# Designing a minibinder against an RHS repeat protein

The target is an RHS repeat domain-containing protein from Enterobacterales.

Target sequence: MFHYDSRCRLVKAKNDDATVTYEYDDASRVTAETLNGRRTEYQYDTGQDYVSRRTTDGITERFTRGIMGELTQWQIADHAPLIFEHDLRGQEISRKSEAGFSLRQHYTPTGMLTEQQAGDLTEQNPHYRRNNTLHRQWLYDKAYNLTMIADSLRGTMVNSLTAKYPRF

Starting minibinder: SYFEEIIKELKEELKKVKNKEELKDFLYDLADFGFEEDDPSSWVGGAAVFDLLEKIDDDDDDDEEFEENLDFLDTLLEIIEYHRQ

Predicted starting complex, target first:
């Protein structure tokens, strides 16, 4: 079931599992969304169509973007922000916080994900009960088919004829 | 669906948290969850969790701060689930 306003913008969608409603500004950008009674409000920086702030139940997320529109910072409330870095193709290569969260990602020249690494192997975060080090690698054949996933926490294999890397 | 089941379990476990020691246990479990998905929204929750863990004072028995932290985490789980979907 769908309802529209006089400007033909979707204002309500409902099925057996969910009801969502939308509110818009004069530029037809979504300013609020209510999903099953949970309201999220959106704010935009002057002259930009990207959401700069989003508020859910009094908790505000803040988004900072670089010159090309790429997300560079994401902060929930007043907690340590997550800082993003991207490669020249716009793919995310790093996200980190001063509180110790860290993730790095690597890609093939064709843009396929090859590696994720979380944590700092040379430094223990004192707040982890287990080492939050994640090291996950994806291998591809010459035809770009995924042949193996090696995962230090969950084991090696998926779409592979042989497991090529041991677990750690 | 696996992510959704994990979030559902986390919400149920949060309801059982009754003191600061259990809150820290919950936060450690939530920090581990952030490494299971490649969705950027779930990782922003990890940054906030690490910050909160760093700021919790083990000798502080402030009931108001404890309840504020529970309310924040309840909303944080909604934020993480919303952006995953």

Every structure and outcome here is computed, so the effects are plausible predictions that no experiment has checked.

## Around the target's Ile76 and His79

Our first design is F72K. The binder's Phe72, in helix 4, rests against the target's Ile59, Ile76 and His79. Predicted binding is far weaker, and the model finds no reliable pose. A charged lysine is probably a poor replacement for a ring on this largely nonpolar patch.

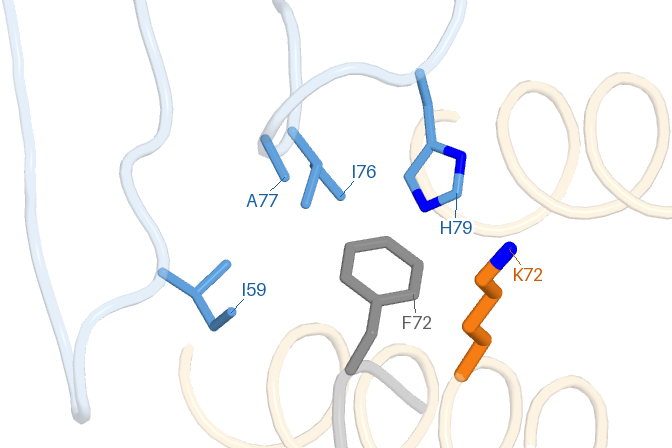
F72K near the target's Ile59, Ile76 and His79, with the old side chain gray, the new one orange and target residues blue. Only one of the repeated predictions is pictured each time, with dashes for its possible hydrogen bonds; only those that persist from model to model count as bonds in the text.

Next is D25Q+V44S+D51L+Y82E. Asp25 has no lasting contact, while Val44 touches the target's Trp74 and Leu82. Asp51 hydrogen-bonds to the target's His79, and Tyr82 to its Glu33 and Tyr42. Predicted affinity falls sharply, again without a dependable pose. Three contacting side chains change character at once, so we cannot single one out.

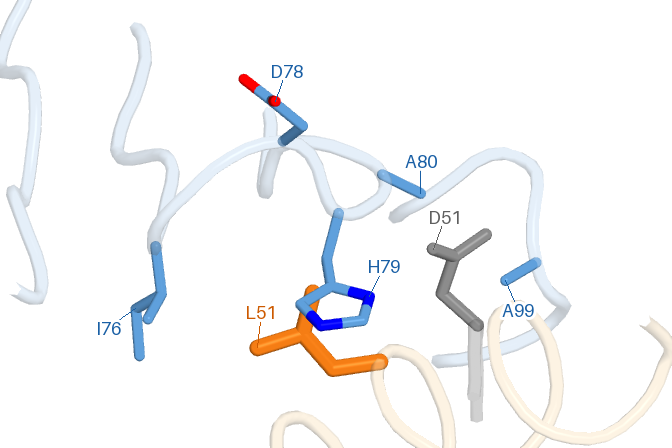
D51L laid onto the earlier pose, near the target's Ile76, His79 and Ala80.

S41V+D59N changes two residues with no steady hold on the target. The prediction is about level. Val41 only grazes the target's Trp74 and Asn59 stays clear, which may explain why. We keep the starting design.

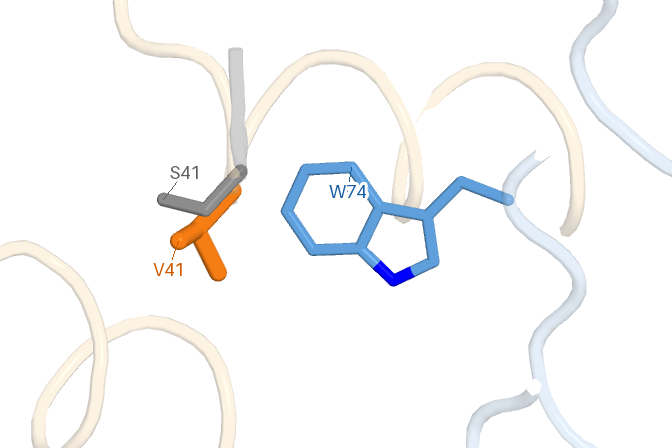
S41V beside the target's Trp74.

D25N+F72L pairs the noncontacting Asp25 with Phe72, the ring on the target's Ile59, Ile76 and His79. It comes out far behind in the prediction, with no trustworthy pose. Leucine is nonpolar, so size or flatness may matter too, though Asn25 could share the blame.

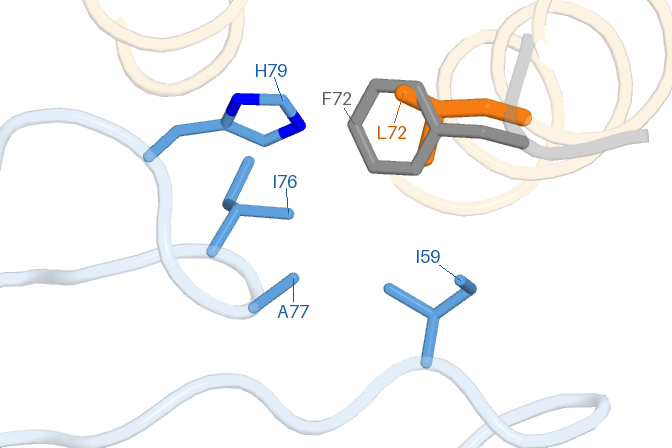
F72L near the target's Ile59, Ile76 and His79.

F72T replaces the same ring on its own. This is predicted to impair binding severely, and the placement is again uncertain. All three replacements suggest that this patch needs a broad aromatic surface.

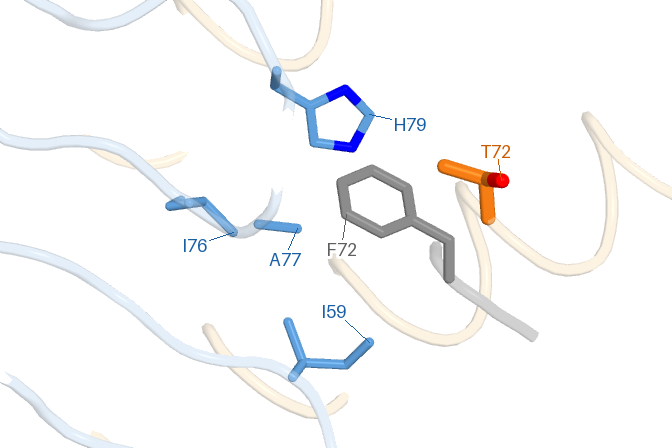
F72T with the target's Ile59, Ile76 and His79.

## The face bearing the target's Phe101 and Tyr128

In V44A+L53Y, both sites lie in helix 3, where Val44 meets the target's Trp74 and Leu82, and Leu53 its His127. Predicted binding is essentially unchanged. Ala44 still reaches Trp74, while Tyr53 makes no lasting contact, so the lost packing seems dispensable. Neither substitution is kept.

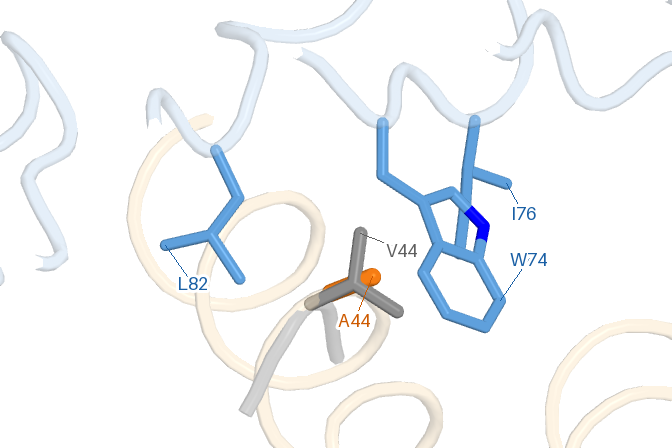
V44A among the target's Trp74, Ile76 and Leu82.

Now take A31I, in helix 2, where alanine just brushes the target's Asn132. The design outperforms the start in silico. Ile31 sits against Asn132, and the binder's Phe35 gains contact with the target's Tyr128. The larger side chain probably fills spare room, and this becomes the best design so far.

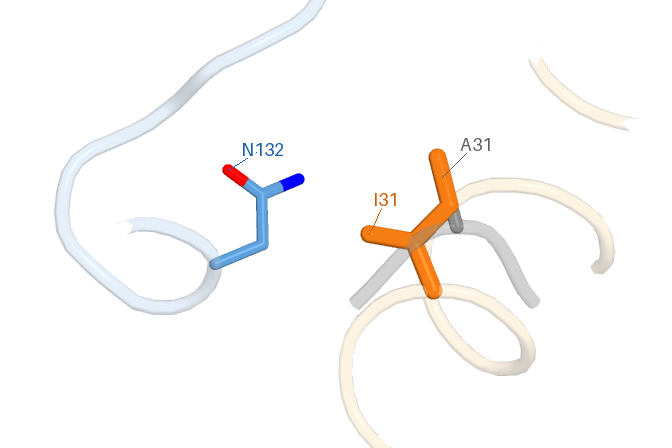
A31I beside the target's Asn132.

On that background comes W43Q+D57S. Trp43 leans on the target's Phe101, while Asp57 is in a loop without steady contacts. Predicted affinity rises, and we carry both forward. Gln43 keeps Phe101 and hydrogen-bonds to the target's Arg95, which suggests that an amide suits this partly polar spot. The pose also shifts: the binder's Asp32 forms a salt bridge with the target's Arg130, while Ile31 leaves Asn132. The credit belongs to the pair.

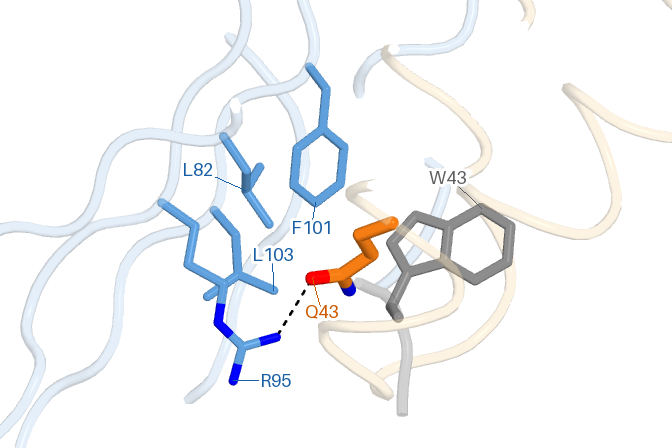
W43Q near the target's Arg95 and Phe101.

Then we have Y28H+F35M+F50M+Y82R. Tyr28 by now has no stable contact. Phe35 and Phe50 both touch the target's Ala99 and Tyr128, with Phe35 also on its Phe101, and Tyr82 hydrogen-bonds to its Glu33. The combination comes out ahead in the prediction and becomes the best design so far.

In a shifted pose, His28 hydrogen-bonds to the target backbone at His127 and Arg129. Both methionines reach the target's Phe101 and Leu121, and Met50 extends to its Asn125. Arg82 hydrogen-bonds to the target's Thr40 and the backbone of Glu33 and Arg38. Flexible methionines may fit this surface better than rings, but no substitution is isolated.

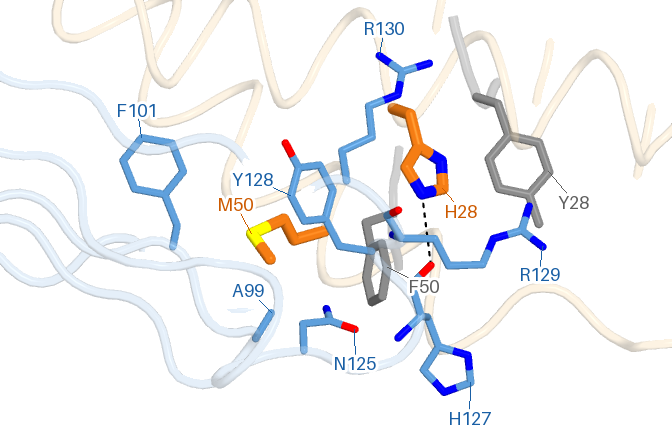
F50M and Y28H with the target's Phe101, Asn125, His127, Tyr128 and Arg129.

In L10I+E36D, Leu10 has no regular target contact, while Glu36 touches the target's Leu153 and makes a backbone hydrogen bond with its Arg136. Predicted binding is weaker. Asp36 loses both contacts and only skims the target's Asn132. It may be too short, though Ile10 could also affect the binder's fold.

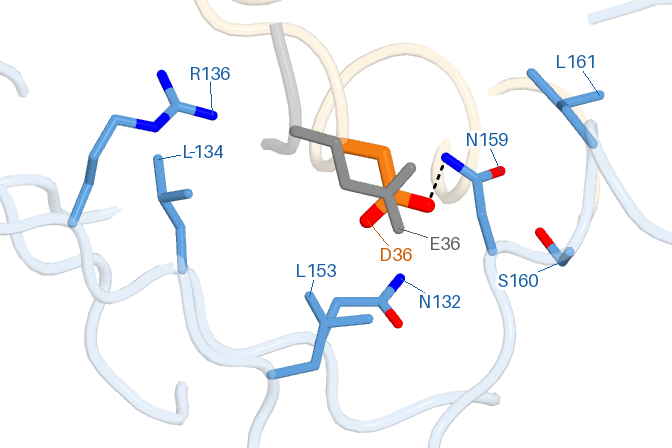
E36D near the target's Asn132, Arg136 and Leu153.

E9K+A48N+M50V+H83E spans three helices. Glu9 makes no steady contact, Ala48 touches the target's His79, Met50 spreads from its Ala99 to Tyr128, and His83 hydrogen-bonds to its Arg54. The design underperforms badly in silico. The pose moves, and Val50 misses the target's Gly100, Phe101 and Leu121. Asn48 adds contact with the target's Ile76, while Glu83 pairs with Arg54 but approaches the target's Glu61. Lost packing and charge repulsion are both plausible causes.

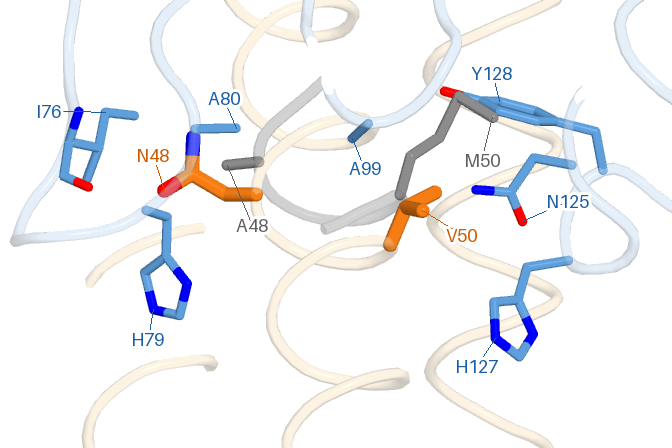
M50V and A48N near the target's Ile76, His79, Ala99 and Tyr128.

## The target's His79 and His127 loops

Consider G45Q+D51F. Gly45 lightly touches the target's Ile76, and Asp51 hydrogen-bonds to its His79 and the backbone of Ala80. Predicted affinity drops steeply. Gln45 finds no partner, and Phe51 lies against His79 but can make neither hydrogen bond. That loss is a likely cause, although crowding at position 45 is possible.

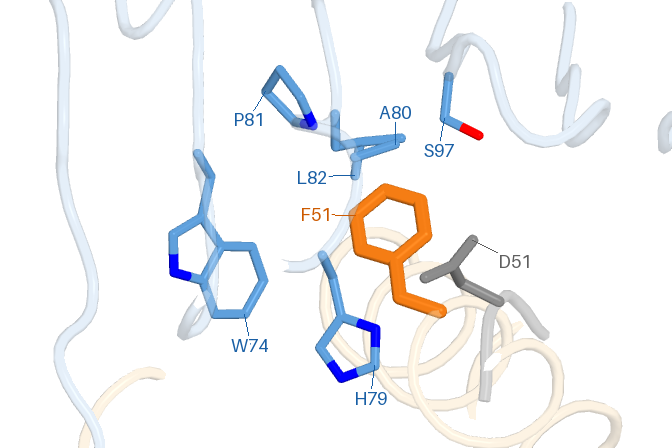
D51F, with the old binder laid onto the new pose, near the target's His79 and Ala80.

E13D+D51E alters the noncontacting Glu13 and lengthens Asp51, the partner of the target's His79 and Ala80. It comes out behind in the prediction. Glu51 keeps both hydrogen bonds, but the binder's Ala47 loses the target's Phe101, and Leu52 loses His79. The extra length may nudge helix 3, though the contacts do not settle this.

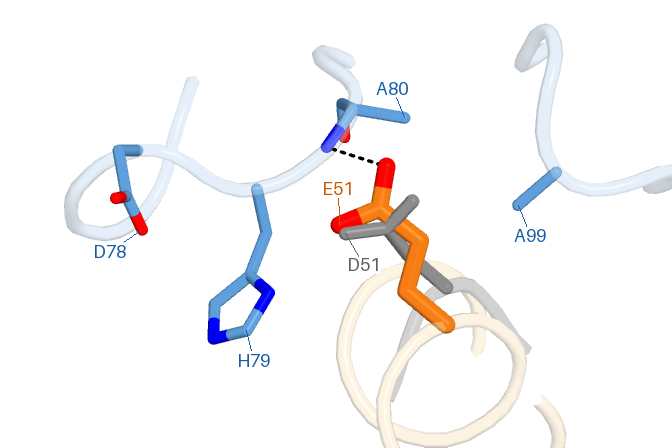
D51E beside the target's His79 and Ala80.

Now look at E13S+H28F+V44I+E54N. Besides Glu13, it replaces His28, bonded to the target backbone at His127 and Arg129; Val44, on the target's Trp74, Ile76 and Leu82; and Glu54, against its His127. The set is predicted to impair binding. Ile44 keeps the same neighbors and Asn54 gains a hydrogen bond to His127. Phe28 cannot make histidine's hydrogen bonds, which makes it the leading suspect.

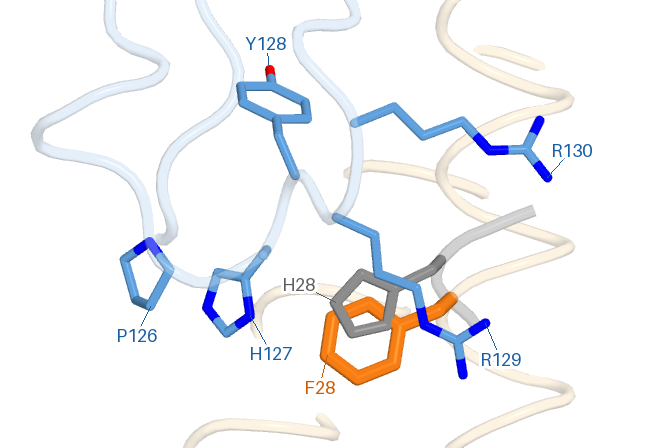
H28F along the target's His127, Tyr128, Arg129 and Arg130.

## Contacts of binder helices 3 and 4

In L76K+E78D, the binder's Leu76 rests on the target's Ile76, and Glu78 forms a salt bridge with the target's Arg38. Predicted binding is much weaker. Lys76 hardly reaches the isoleucine, and Asp78 touches Arg38 without the bridge. Helix 4 loses a nonpolar contact and a charge pair, and either could matter.

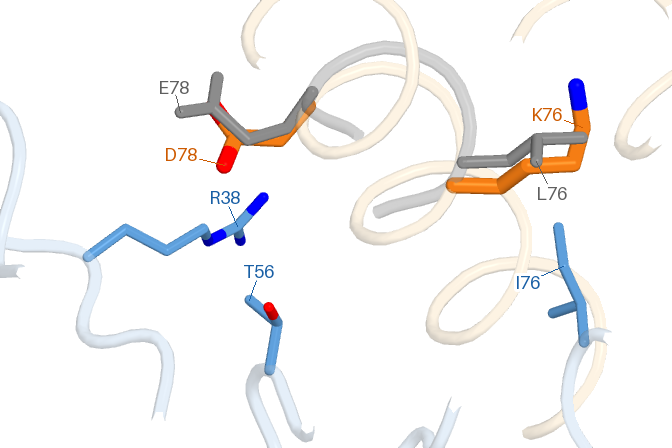
E78D and L76K with the target's Arg38, Thr56 and Ile76.

L53R replaces a leucine lying against the target's His127 and Tyr128. Predicted affinity holds about steady, and Leu53 stays. Arg53 only brushes His127. Together with the earlier tyrosine, this suggests a tolerant position.

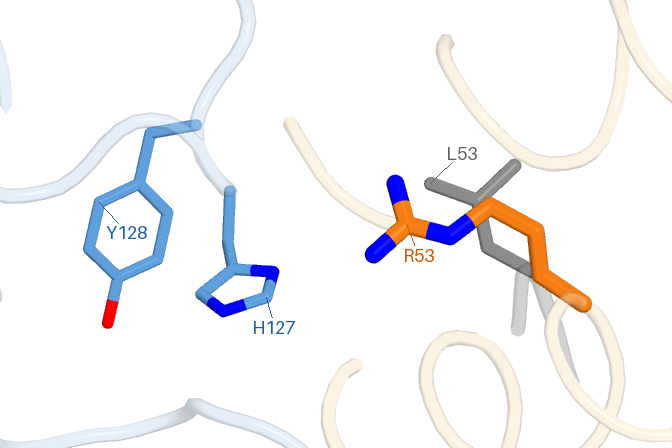
L53R beside the target's His127 and Tyr128.

I6V+Q43N+A47R+D51E changes the noncontacting Ile6 and three helix 3 residues. Gln43 hydrogen-bonds to the target's Arg95, Ala47 sits against its Leu82 and Phe101, and Asp51 holds its His79 and Ala80. The design falls far behind in the prediction. Asn43 loses the hydrogen bond and Phe101, Arg47 lies instead on the target's Ser97 and Ala99, and Glu51 keeps its hydrogen bonds. The pose shifts, perhaps because arginine is too bulky for alanine's nonpolar site.

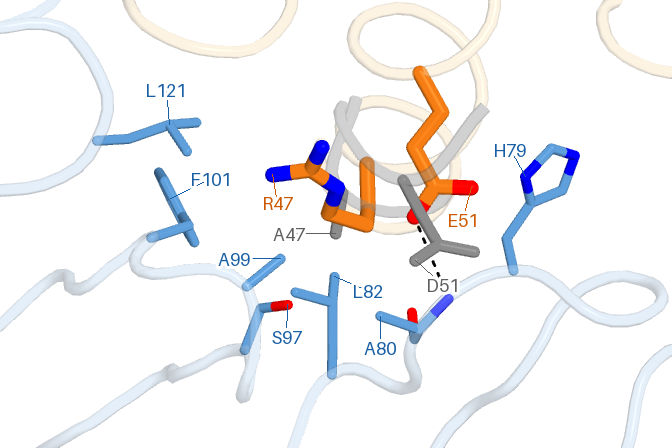
A47R and D51E near the target's His79, Leu82, Ser97, Ala99 and Phe101.

## The whole interface

The best design overall carries Y28H+A31I+F35M+W43Q+F50M+D57S+Y82R. Its predicted binding is far stronger than that of the start, and its interface is modelled with confidence.

Its sequence is: SYFEEIIKELKEELKKVKNKEELKDFLHDLIDFGMEEDDPSSQVGGAAVMDLLEKISDDDDDDEEFEENLDFLDTLLEIIERHRQ

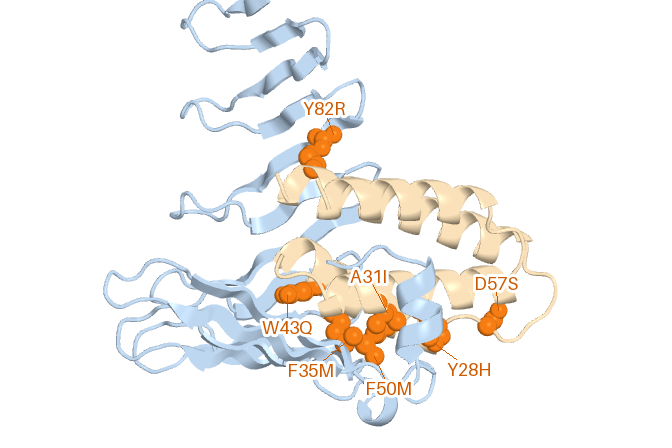
The final complex, with the target pale blue, the binder pale orange and side chains that differ from the start as orange spheres.

So what does this target want? The predictions favor an aromatic ring at binder position 72, over the target's Ile59, Ile76 and His79. They favor isoleucine over alanine at 31. From combined substitutions, and so less surely, they favor methionines at 35 and 50 against the target's Phe101 and Leu121, a small residue at 47 and leucine at 76.

Around that packing, the favored polar groups, also judged only in combination, are His28 for the target's His127 loop, Gln43 for its Arg95, Asp51 for its His79 and Ala80, Glu78 for its Arg38, and Arg82 for its Thr40 and nearby backbone. Binder positions 41 and 53 look tolerant, and 44 accepts alanine.

The predictions argue against putting charges on the nonpolar patches, replacing the hydrogen-bonding residues at 28 and 51 with nonpolar ones, and shortening Glu36, Gln43, Met50 or Glu78. Even a swap between aspartate and glutamate deserves caution, because reach appears to matter alongside charge.